Scientist: The target is a DUF1488 domain-containing protein from Gammaproteobacteria.

Target sequence: MSQWSVDKIWWDRAREILKFRLIDEDGEKFLCGVTQIAINDYYGTDDTEEAAEENFDNNEDEIVAIANFLIQQDAADEDGLYLITSGILR

Starting minibinder: SPETERRLAALSAAFRGTDSPERRRELLVAAFDVSGADSPEIREAIARAETEEGVRAVFRMIAARRVKVPLTFLLMLRGLLRQLRALEEERRRQ

Structure prediction before any mutation:
């Protein structure tokens, strides 16, 4: 493995965050997420869980690049989550 | 650095001020250079990104190689991606 990979995706429904875990080539894991509204607004779709999953699946390349930016900035929240929000994507 | 951020802000404003994909690619190359990133391969990929897939390849290269670029650059790149997708959709309606 010479690059980042997404090894699992799941919902935090209380916060409406589509969470995903990135794994680097050394096996280090990074807890990431994108809010439902952020990803759906970014790609111009209805604001549903299904649309968010589809947007993620179709645009993983862009989402992972943005998550990489947050990781390089050490921009995790207090829970250790690298979260992509509407404010970041605006 | 403050000067780098000011230069990136100016390039972003110029990007928003034009509809030319060619001009936007030039501005993206300039933003890449200002960011201090050192990847001739990615720089060339930006310069040659004439399609939506070309821009997506740039995103993949940045992530795969862990290239350090500012968020401003990524949002400009997104702008070009959306523009090229819209142009492609318009062509299919003819």
């Amino acid at each position: 493995m010479s690059q980042w990979s997404v090894d699992k995706i799941w919902w935090d429904r209380a916060r409406e965050i589509l969470k995903f875990r990135l794994i680097d080539e050394d096996g280090e894991k990074f807890l990431c997420g994108v809010t439902q509204i952020a990803i759906n607004d970014y790609y111009g779709t209805d604001d549903t869980e299904e649309a968010a999953e589809e947007n993620f699946d179709n645009n993983e390349d862009e989402i992972v690049a943005i998550a990489n930016f947050l990781i390089q900035q050490d921009a995790a929240d207090e829970d250790g989550l690298y979260l992509i929000t509407s404010g970041i994507l605006r | 650095s403050p000067e780098t951020e000011r230069r990136l802000a100016a390039l972003s404003a110029a990007f928003r001020g034009t509809d030319s994909p060619e001009r936007r690619r030039e501005l993206l190359v300039a933003a890449f250079d200002v960011s201090g990133a050192d990847s001739p391969e990615i720089r060339e990929a930006i310069a040659r990104a004439e399609t939506e897939e070309g821009v997506r390849a740039v995103f993949r290269m940045i992530a795969a190689r862990r290239v350090k670029v500012p968020l401003t650059f990524l949002l400009m790149l997104r702008g070009l991606l959306r523009q090229l997708r819209a142009l492609e959709e318009e062509r299919r309606r003819q």

Colleague: Every structure and outcome we discuss is a computed prediction, not a measurement.

Scientist: Binder F59, in helix 4, rests against target D61, E62 and A65. What does F59→L do to target engagement?

Colleague: Probably nothing much, so the starting design stays as our template, the best so far. Leucine keeps only the E62 contact, while binder R56 and R78 gain contacts that may compensate.

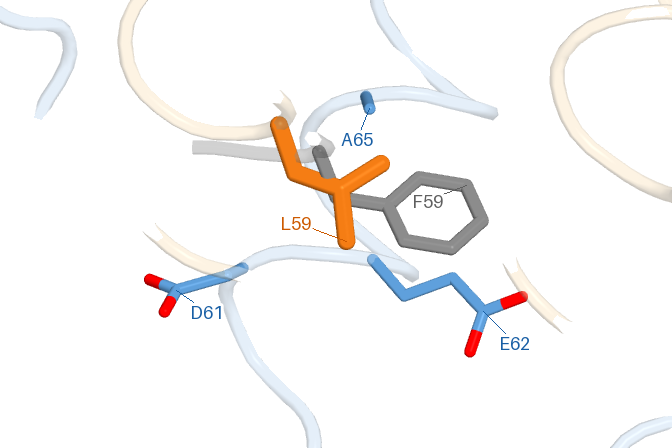
F59→L beside target D61, E62 and A65, with the old side chain gray, the new one orange and target residues blue. Dashes in these pictures mark polar contacts in a single prediction; the text goes by what most predictions agree on, which may be fewer bonds.

Scientist: Binder L75, in helix 5, just grazes target I88 and L89. What's the verdict on L75→F?

Colleague: Favourable: predicted binding improves, and this becomes the template. Phenylalanine lies against target Y42, L89 and R90. The larger ring probably covers surface that leucine leaves open.

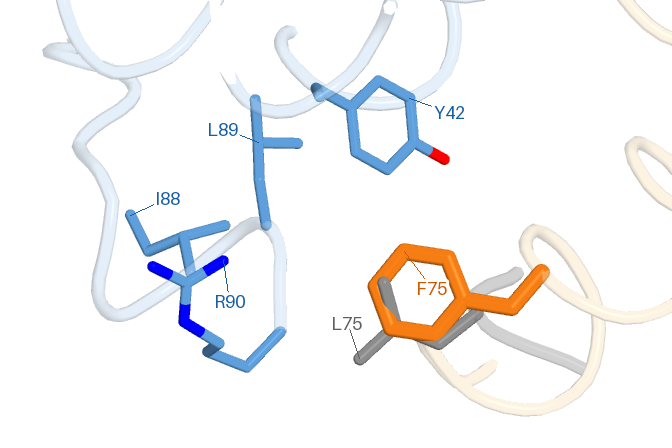
L75→F with target Y42, I88, L89 and R90.

Scientist: The binder's loop residue R66 touches target W4 and F30, forms salt bridges with D24 and E28, and hydrogen-bonds to Q72 through its backbone. Is R66→D a gain-of-binding variant?

Colleague: No, it's predicted to lose binding, and no reliable bound structure emerges. Aspartate would put a negative charge beside the target's acidic residues, probably replacing attraction with repulsion.

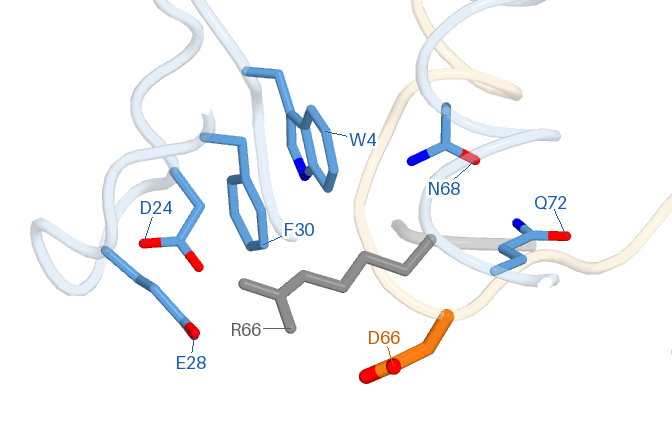
R66→D with target W4, D24, E28, F30, N68 and Q72.

Scientist: Then R66→N, an uncharged residue at that same acidic and aromatic patch: tighter, looser or the same?

Colleague: Looser, by prediction, again with an uncertain placement. Repulsion therefore can't be the whole explanation. Arginine's positive charge and reach both seem useful.

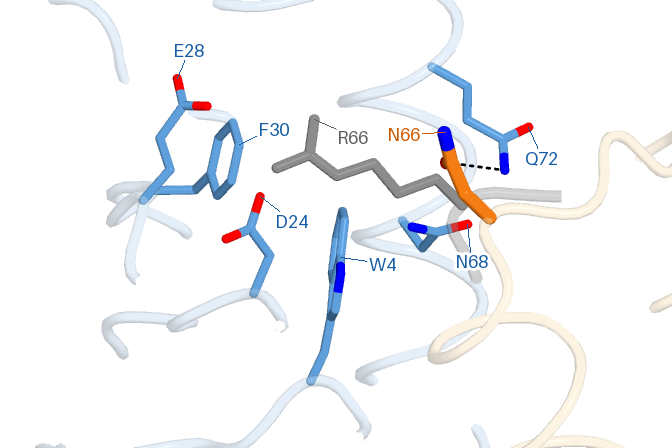
R66→N near target W4, D24, E28, F30 and Q72.

Scientist: Binder F75 lies against target Y42, L89 and R90. Would F75→V bind any differently from the template?

Colleague: Yes, much more weakly in the prediction, with no dependable docking. Valine is hydrophobic but probably too short for this surface, and its branching near the backbone suits helices poorly.

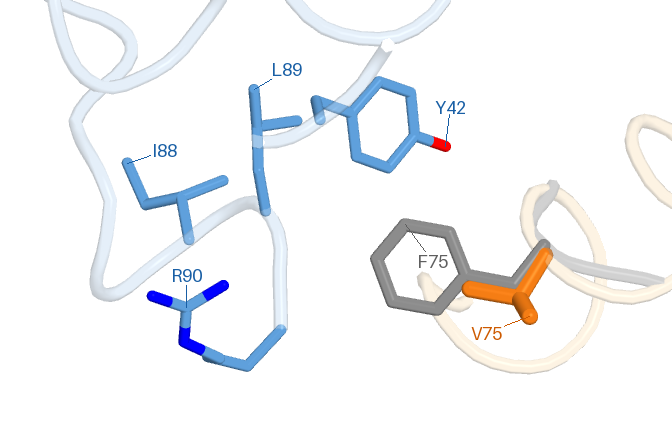
F75→V laid onto the earlier design's pose, with target Y42, I88, L89 and R90.

Scientist: Binder A63 touches target V64 and makes a backbone hydrogen bond to W4. Binder R66 pairs with target D24 and E28, and binder R78 engages Y42 and E62. How does A63→Y/R66→Y/R78→W compare with the template?

Colleague: Its predicted affinity falls far short, and the binder has no clear placement. Losing salt bridges and crowding the interface with rings could both matter, but we can't separate the mutations.

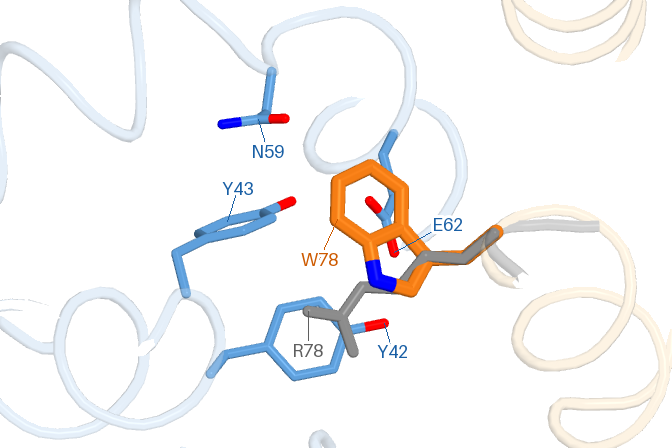
R78→W laid onto the earlier design's pose, with target Y42, Y43, N59 and E62.

Scientist: In the binder, R66 meets the target's acidic patch, loop residue V69 brushes target F69, and F75 covers target Y42, L89 and R90. What do you predict for R66→Y/V69→Y/F75→L?

Colleague: Probably much weaker engagement, with no trustworthy complex. This gives up the arginine and reverses the earlier gain at 75. Either could hurt, leaving the effect of V69→Y unknown.

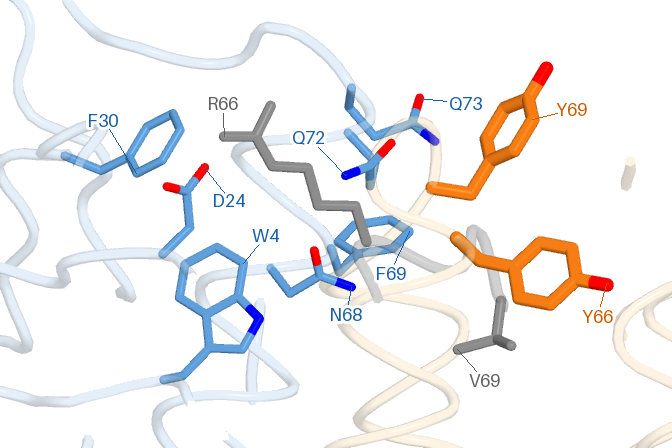
R66→Y/V69→Y laid onto the earlier design's pose, near target W4, D24, F30, F69 and Q72.

Scientist: Binder R48, in helix 3, has no lasting target contact, and A64, in helix 4, skims target S2, Q3 and W4. Your verdict on R48→S/A64→S?

Colleague: Favourable, with stronger predicted binding, so both mutations join the template. Binder S64 settles against target S2, S48 stays uninvolved, and A63 loses its backbone bond to target W4. A small polar residue may suit the target's N-terminal end, but neither mutation is tested alone.

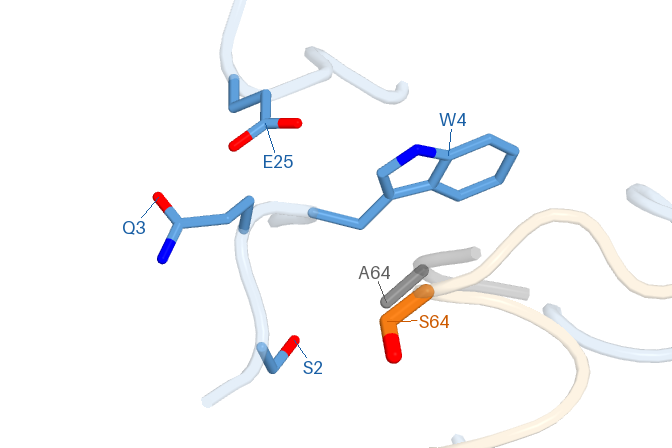
A64→S with target S2, Q3, W4 and E25.

Scientist: Binder R66 still touches target W4 and F30 and pairs with D24. Does R66→H gain binding?

Colleague: No, predicted binding drops. Histidine touches target F30 and hydrogen-bonds to D24 and Q72, but loses W4 and the salt bridge. Being shorter and mostly neutral, it seems only a partial substitute.

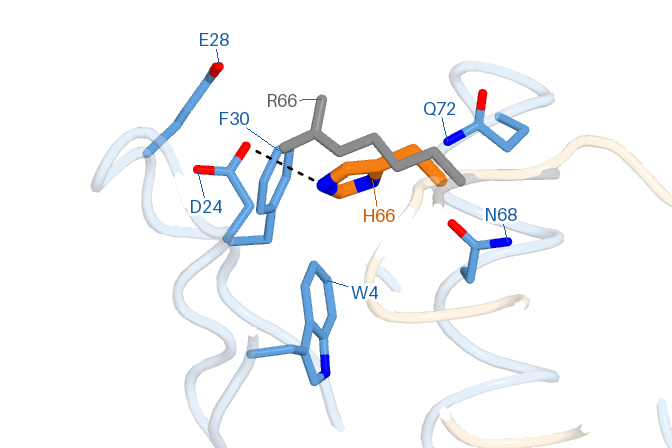
R66→H with target W4, D24, E28, F30, N68 and Q72.

Scientist: The binder's loop residue V67 hydrogen-bonds to target N68 through its backbone. Is V67→A tighter, looser or the same?

Colleague: Tighter, as modelled, and it becomes the template. Alanine keeps the same bond, so the contacts don't explain the gain. A smaller side chain might let the loop settle more easily.

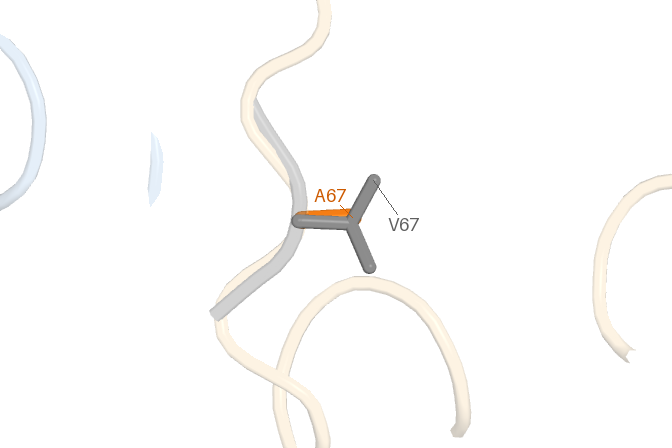
V67→A, with no target residue close enough to draw.

Scientist: Binder F59 rests on target D61, E62 and A65, and binder A67 bonds to N68. Would F59→I/A67→L change binding?

Colleague: Yes, it's predicted to be far weaker, with no convincing bound arrangement. Isoleucine may fit helix 4 poorly, or leucine may crowd the loop. The earlier tolerance of leucine at 59 doesn't settle which.

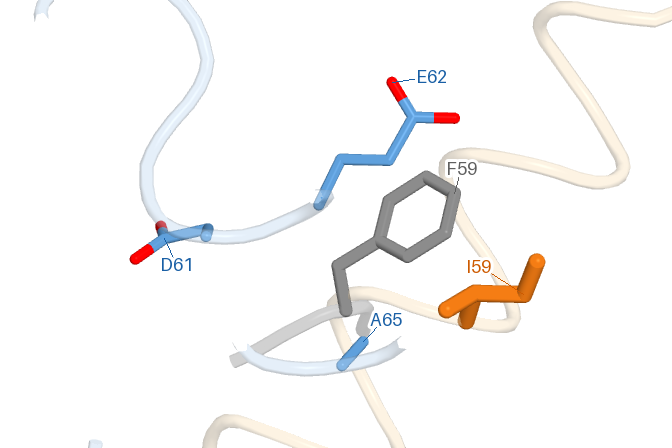
F59→I with target D61, E62 and A65.

Scientist: In this template, binder A67 has its backbone bond to target N68, and binder F75 touches L89. How does A67→D/F75→Y compare?

Colleague: It falls well below the template in predicted affinity, and its position is unresolved. A new negative charge near an acidic target could be costly, as could burying tyrosine's hydroxyl, but neither is isolated.

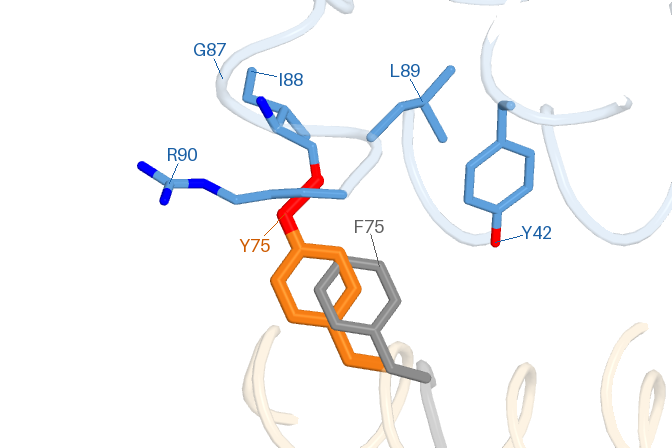
F75→Y with target Y42, G87, I88, L89 and R90.

Scientist: Binder R56, in helix 4, hydrogen-bonds to target N59 and pairs with D61. Binder A63 meets target W4 and V64, and binder F75 meets L89. Your prediction for R56→K/A63→R/F75→L?

Colleague: Probably far weaker engagement. Binder R63 forms salt bridges with target E60 and D61, but K56 holds no stable contact and binder R60 loses its bridge to D61. Binder L75 touches target Y42 instead of L89. The new charge pairs apparently can't offset the losses.

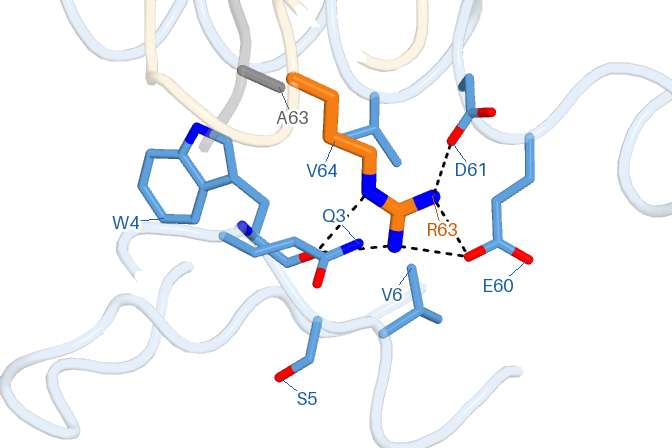
A63→R near target W4, E60, D61 and V64.

Scientist: Binder R56 engages target N59 and D61, binder A63 sits by W4 and V64, and binder R78 bonds to Y42's backbone. What's the verdict on R56→G/A63→M/R78→Q?

Colleague: Strongly unfavourable for predicted binding, with no settled complex. Both arginines go, glycine may loosen the helix, and methionine may crowd a close approach. Any of these could contribute.

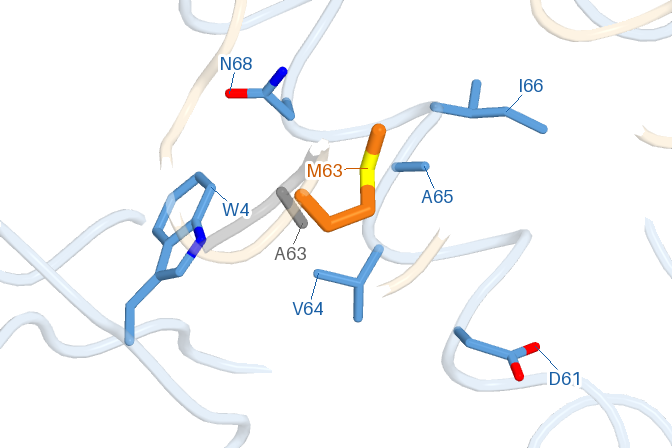
A63→M laid onto the earlier design's pose, near target W4, D61, V64 and A65.

Scientist: Binder T51 in a loop, V58 in helix 4 and R82 in helix 5 all lack persistent target contacts. Is T51→S/V58→I/R82→K a gain-of-binding variant?

Colleague: Yes, it gains predicted binding and becomes the template. The new residues also stay off the target, but binder R56 adds a salt bridge to target E62, and binder R78 reaches Y43. The effect looks indirect, perhaps through helix positioning, and no single mutation can take the credit.

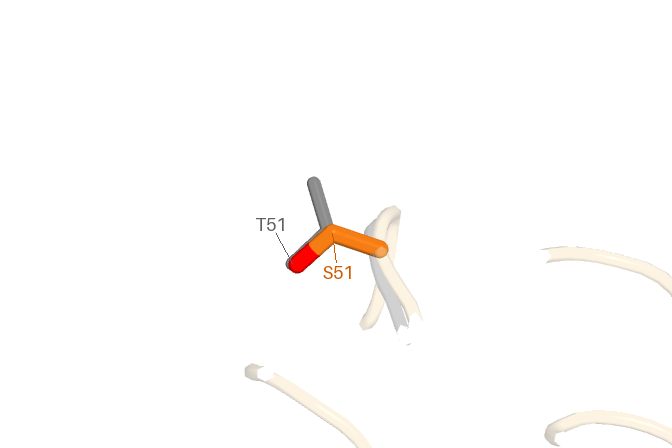
T51→S, with no target residue close enough to draw.

Scientist: Binder R56 now bonds to target N59 and pairs with D61 and E62, while L81, in binder helix 5, leans on E62. R56→Q/L81→Q: tighter, looser or the same?

Colleague: Looser, in the prediction. Binder Q56 hydrogen-bonds to target D61 but cannot form salt bridges, and Q81 has no consistent contact. Lost charge pairing and lost packing may both matter.

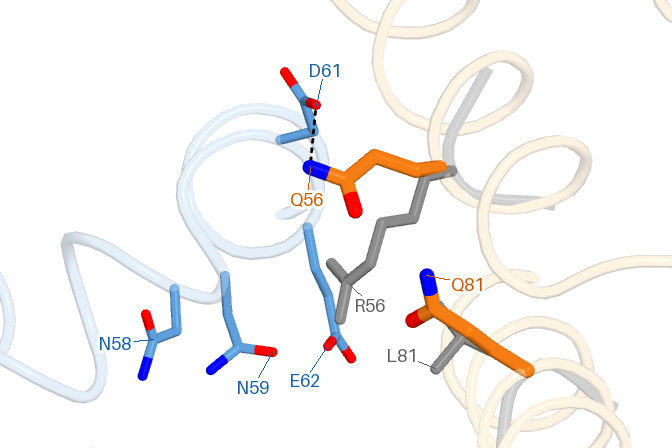
R56→Q/L81→Q with target N58, N59, D61 and E62.

Scientist: Binder L71, in helix 5, nestles against target F69 and I88. Would L71→Q bind any differently?

Colleague: Yes, far more weakly, as computed. Glutamine still touches F69 and hydrogen-bonds to I88's backbone, while binder R56 loses several contacts. A polar amide is probably a poor replacement for leucine between hydrophobic side chains.

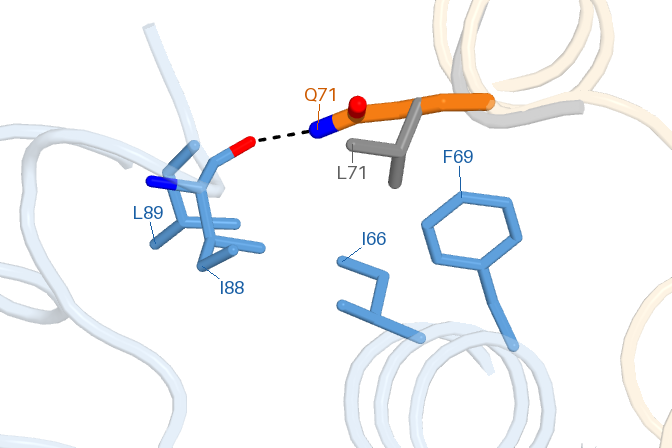
L71→Q with target I66, F69, I88 and L89.

Scientist: Binder F75 now touches target Y42 and L89. How does F75→W compare with the template?

Colleague: It falls short in predicted affinity. Tryptophan hydrogen-bonds to target I88's backbone and touches R90, but leaves Y42 and L89. Binder R56 also loses its bridge to target E62. The bigger ring seems unable to sit where phenylalanine does.

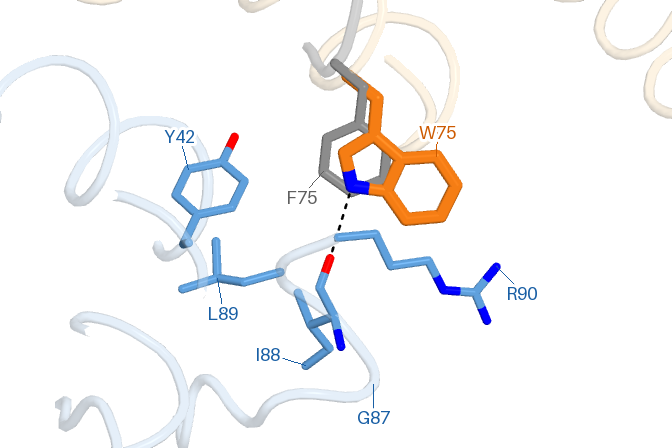
F75→W with target Y42, G87, I88, L89 and R90.

Scientist: Binder L71 meets target F69 and I88, and binder F75 meets Y42 and L89. What do you expect from L71→M/F75→Q?

Colleague: Probably weaker engagement. Methionine keeps target F69 but trades I88 for I66, and glutamine bonds to the backbone of target L89 and R90. Hydrogen bonds again seem a poor exchange for hydrophobic packing, though either mutation could be responsible.

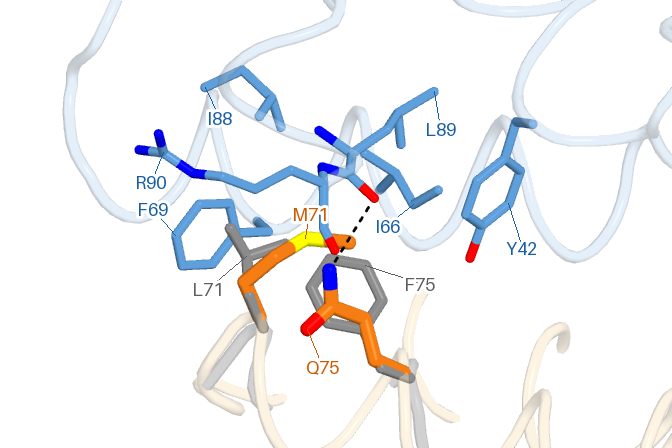
L71→M/F75→Q with target Y42, I66, F69, I88, L89 and R90.

Scientist: Which design is best overall?

Colleague: The one carrying R48→S/T51→S/V58→I/A64→S/V67→A/L75→F/R82→K. It is predicted to bind far better than the starting design, with a confidently modelled interface.

Final sequence: SPETERRLAALSAAFRGTDSPERRRELLVAAFDVSGADSPEIREAIASAESEEGVRAIFRMIASRRAKVPLTFLFMLRGLLKQLRALEEERRRQ

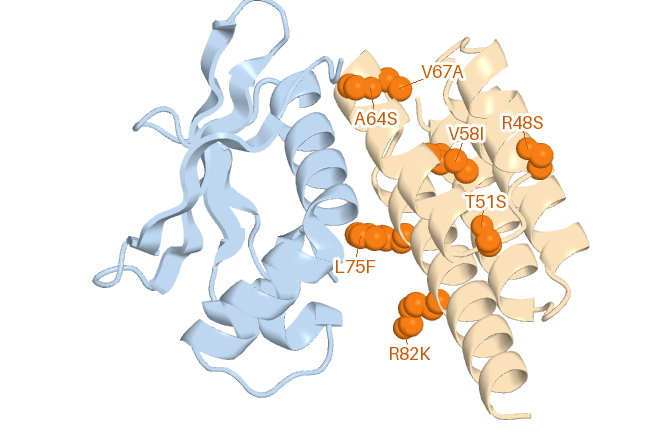
The final complex, with the target pale blue, the binder pale orange and side chains that differ from the start as orange spheres.

Scientist: So what does this target want from a binder?

Colleague: The predictions favour positive charges facing its acidic residues, alongside well-fitted hydrophobic packing. Binder R66 pairs with target D24, and every replacement tried fares worse. Binder R56, R60 and R78 serve target D61 and E62, with R78 also holding Y42, though none of them is changed alone.

For packing, they favour binder L71 against target F69 and I88, and binder F75 against Y42 and L89. Binder L74 covers target A65 and I66 but is untested, and position 59 accepts phenylalanine or leucine. Small residues appear to suit binder positions 63, 64 and 67, although only alanine at 67 has support from a single mutation.

They argue against removing the charge at binder position 66, putting a polar side chain at 71, or going much smaller or larger than phenylalanine at 75, even when the replacement adds a hydrogen bond.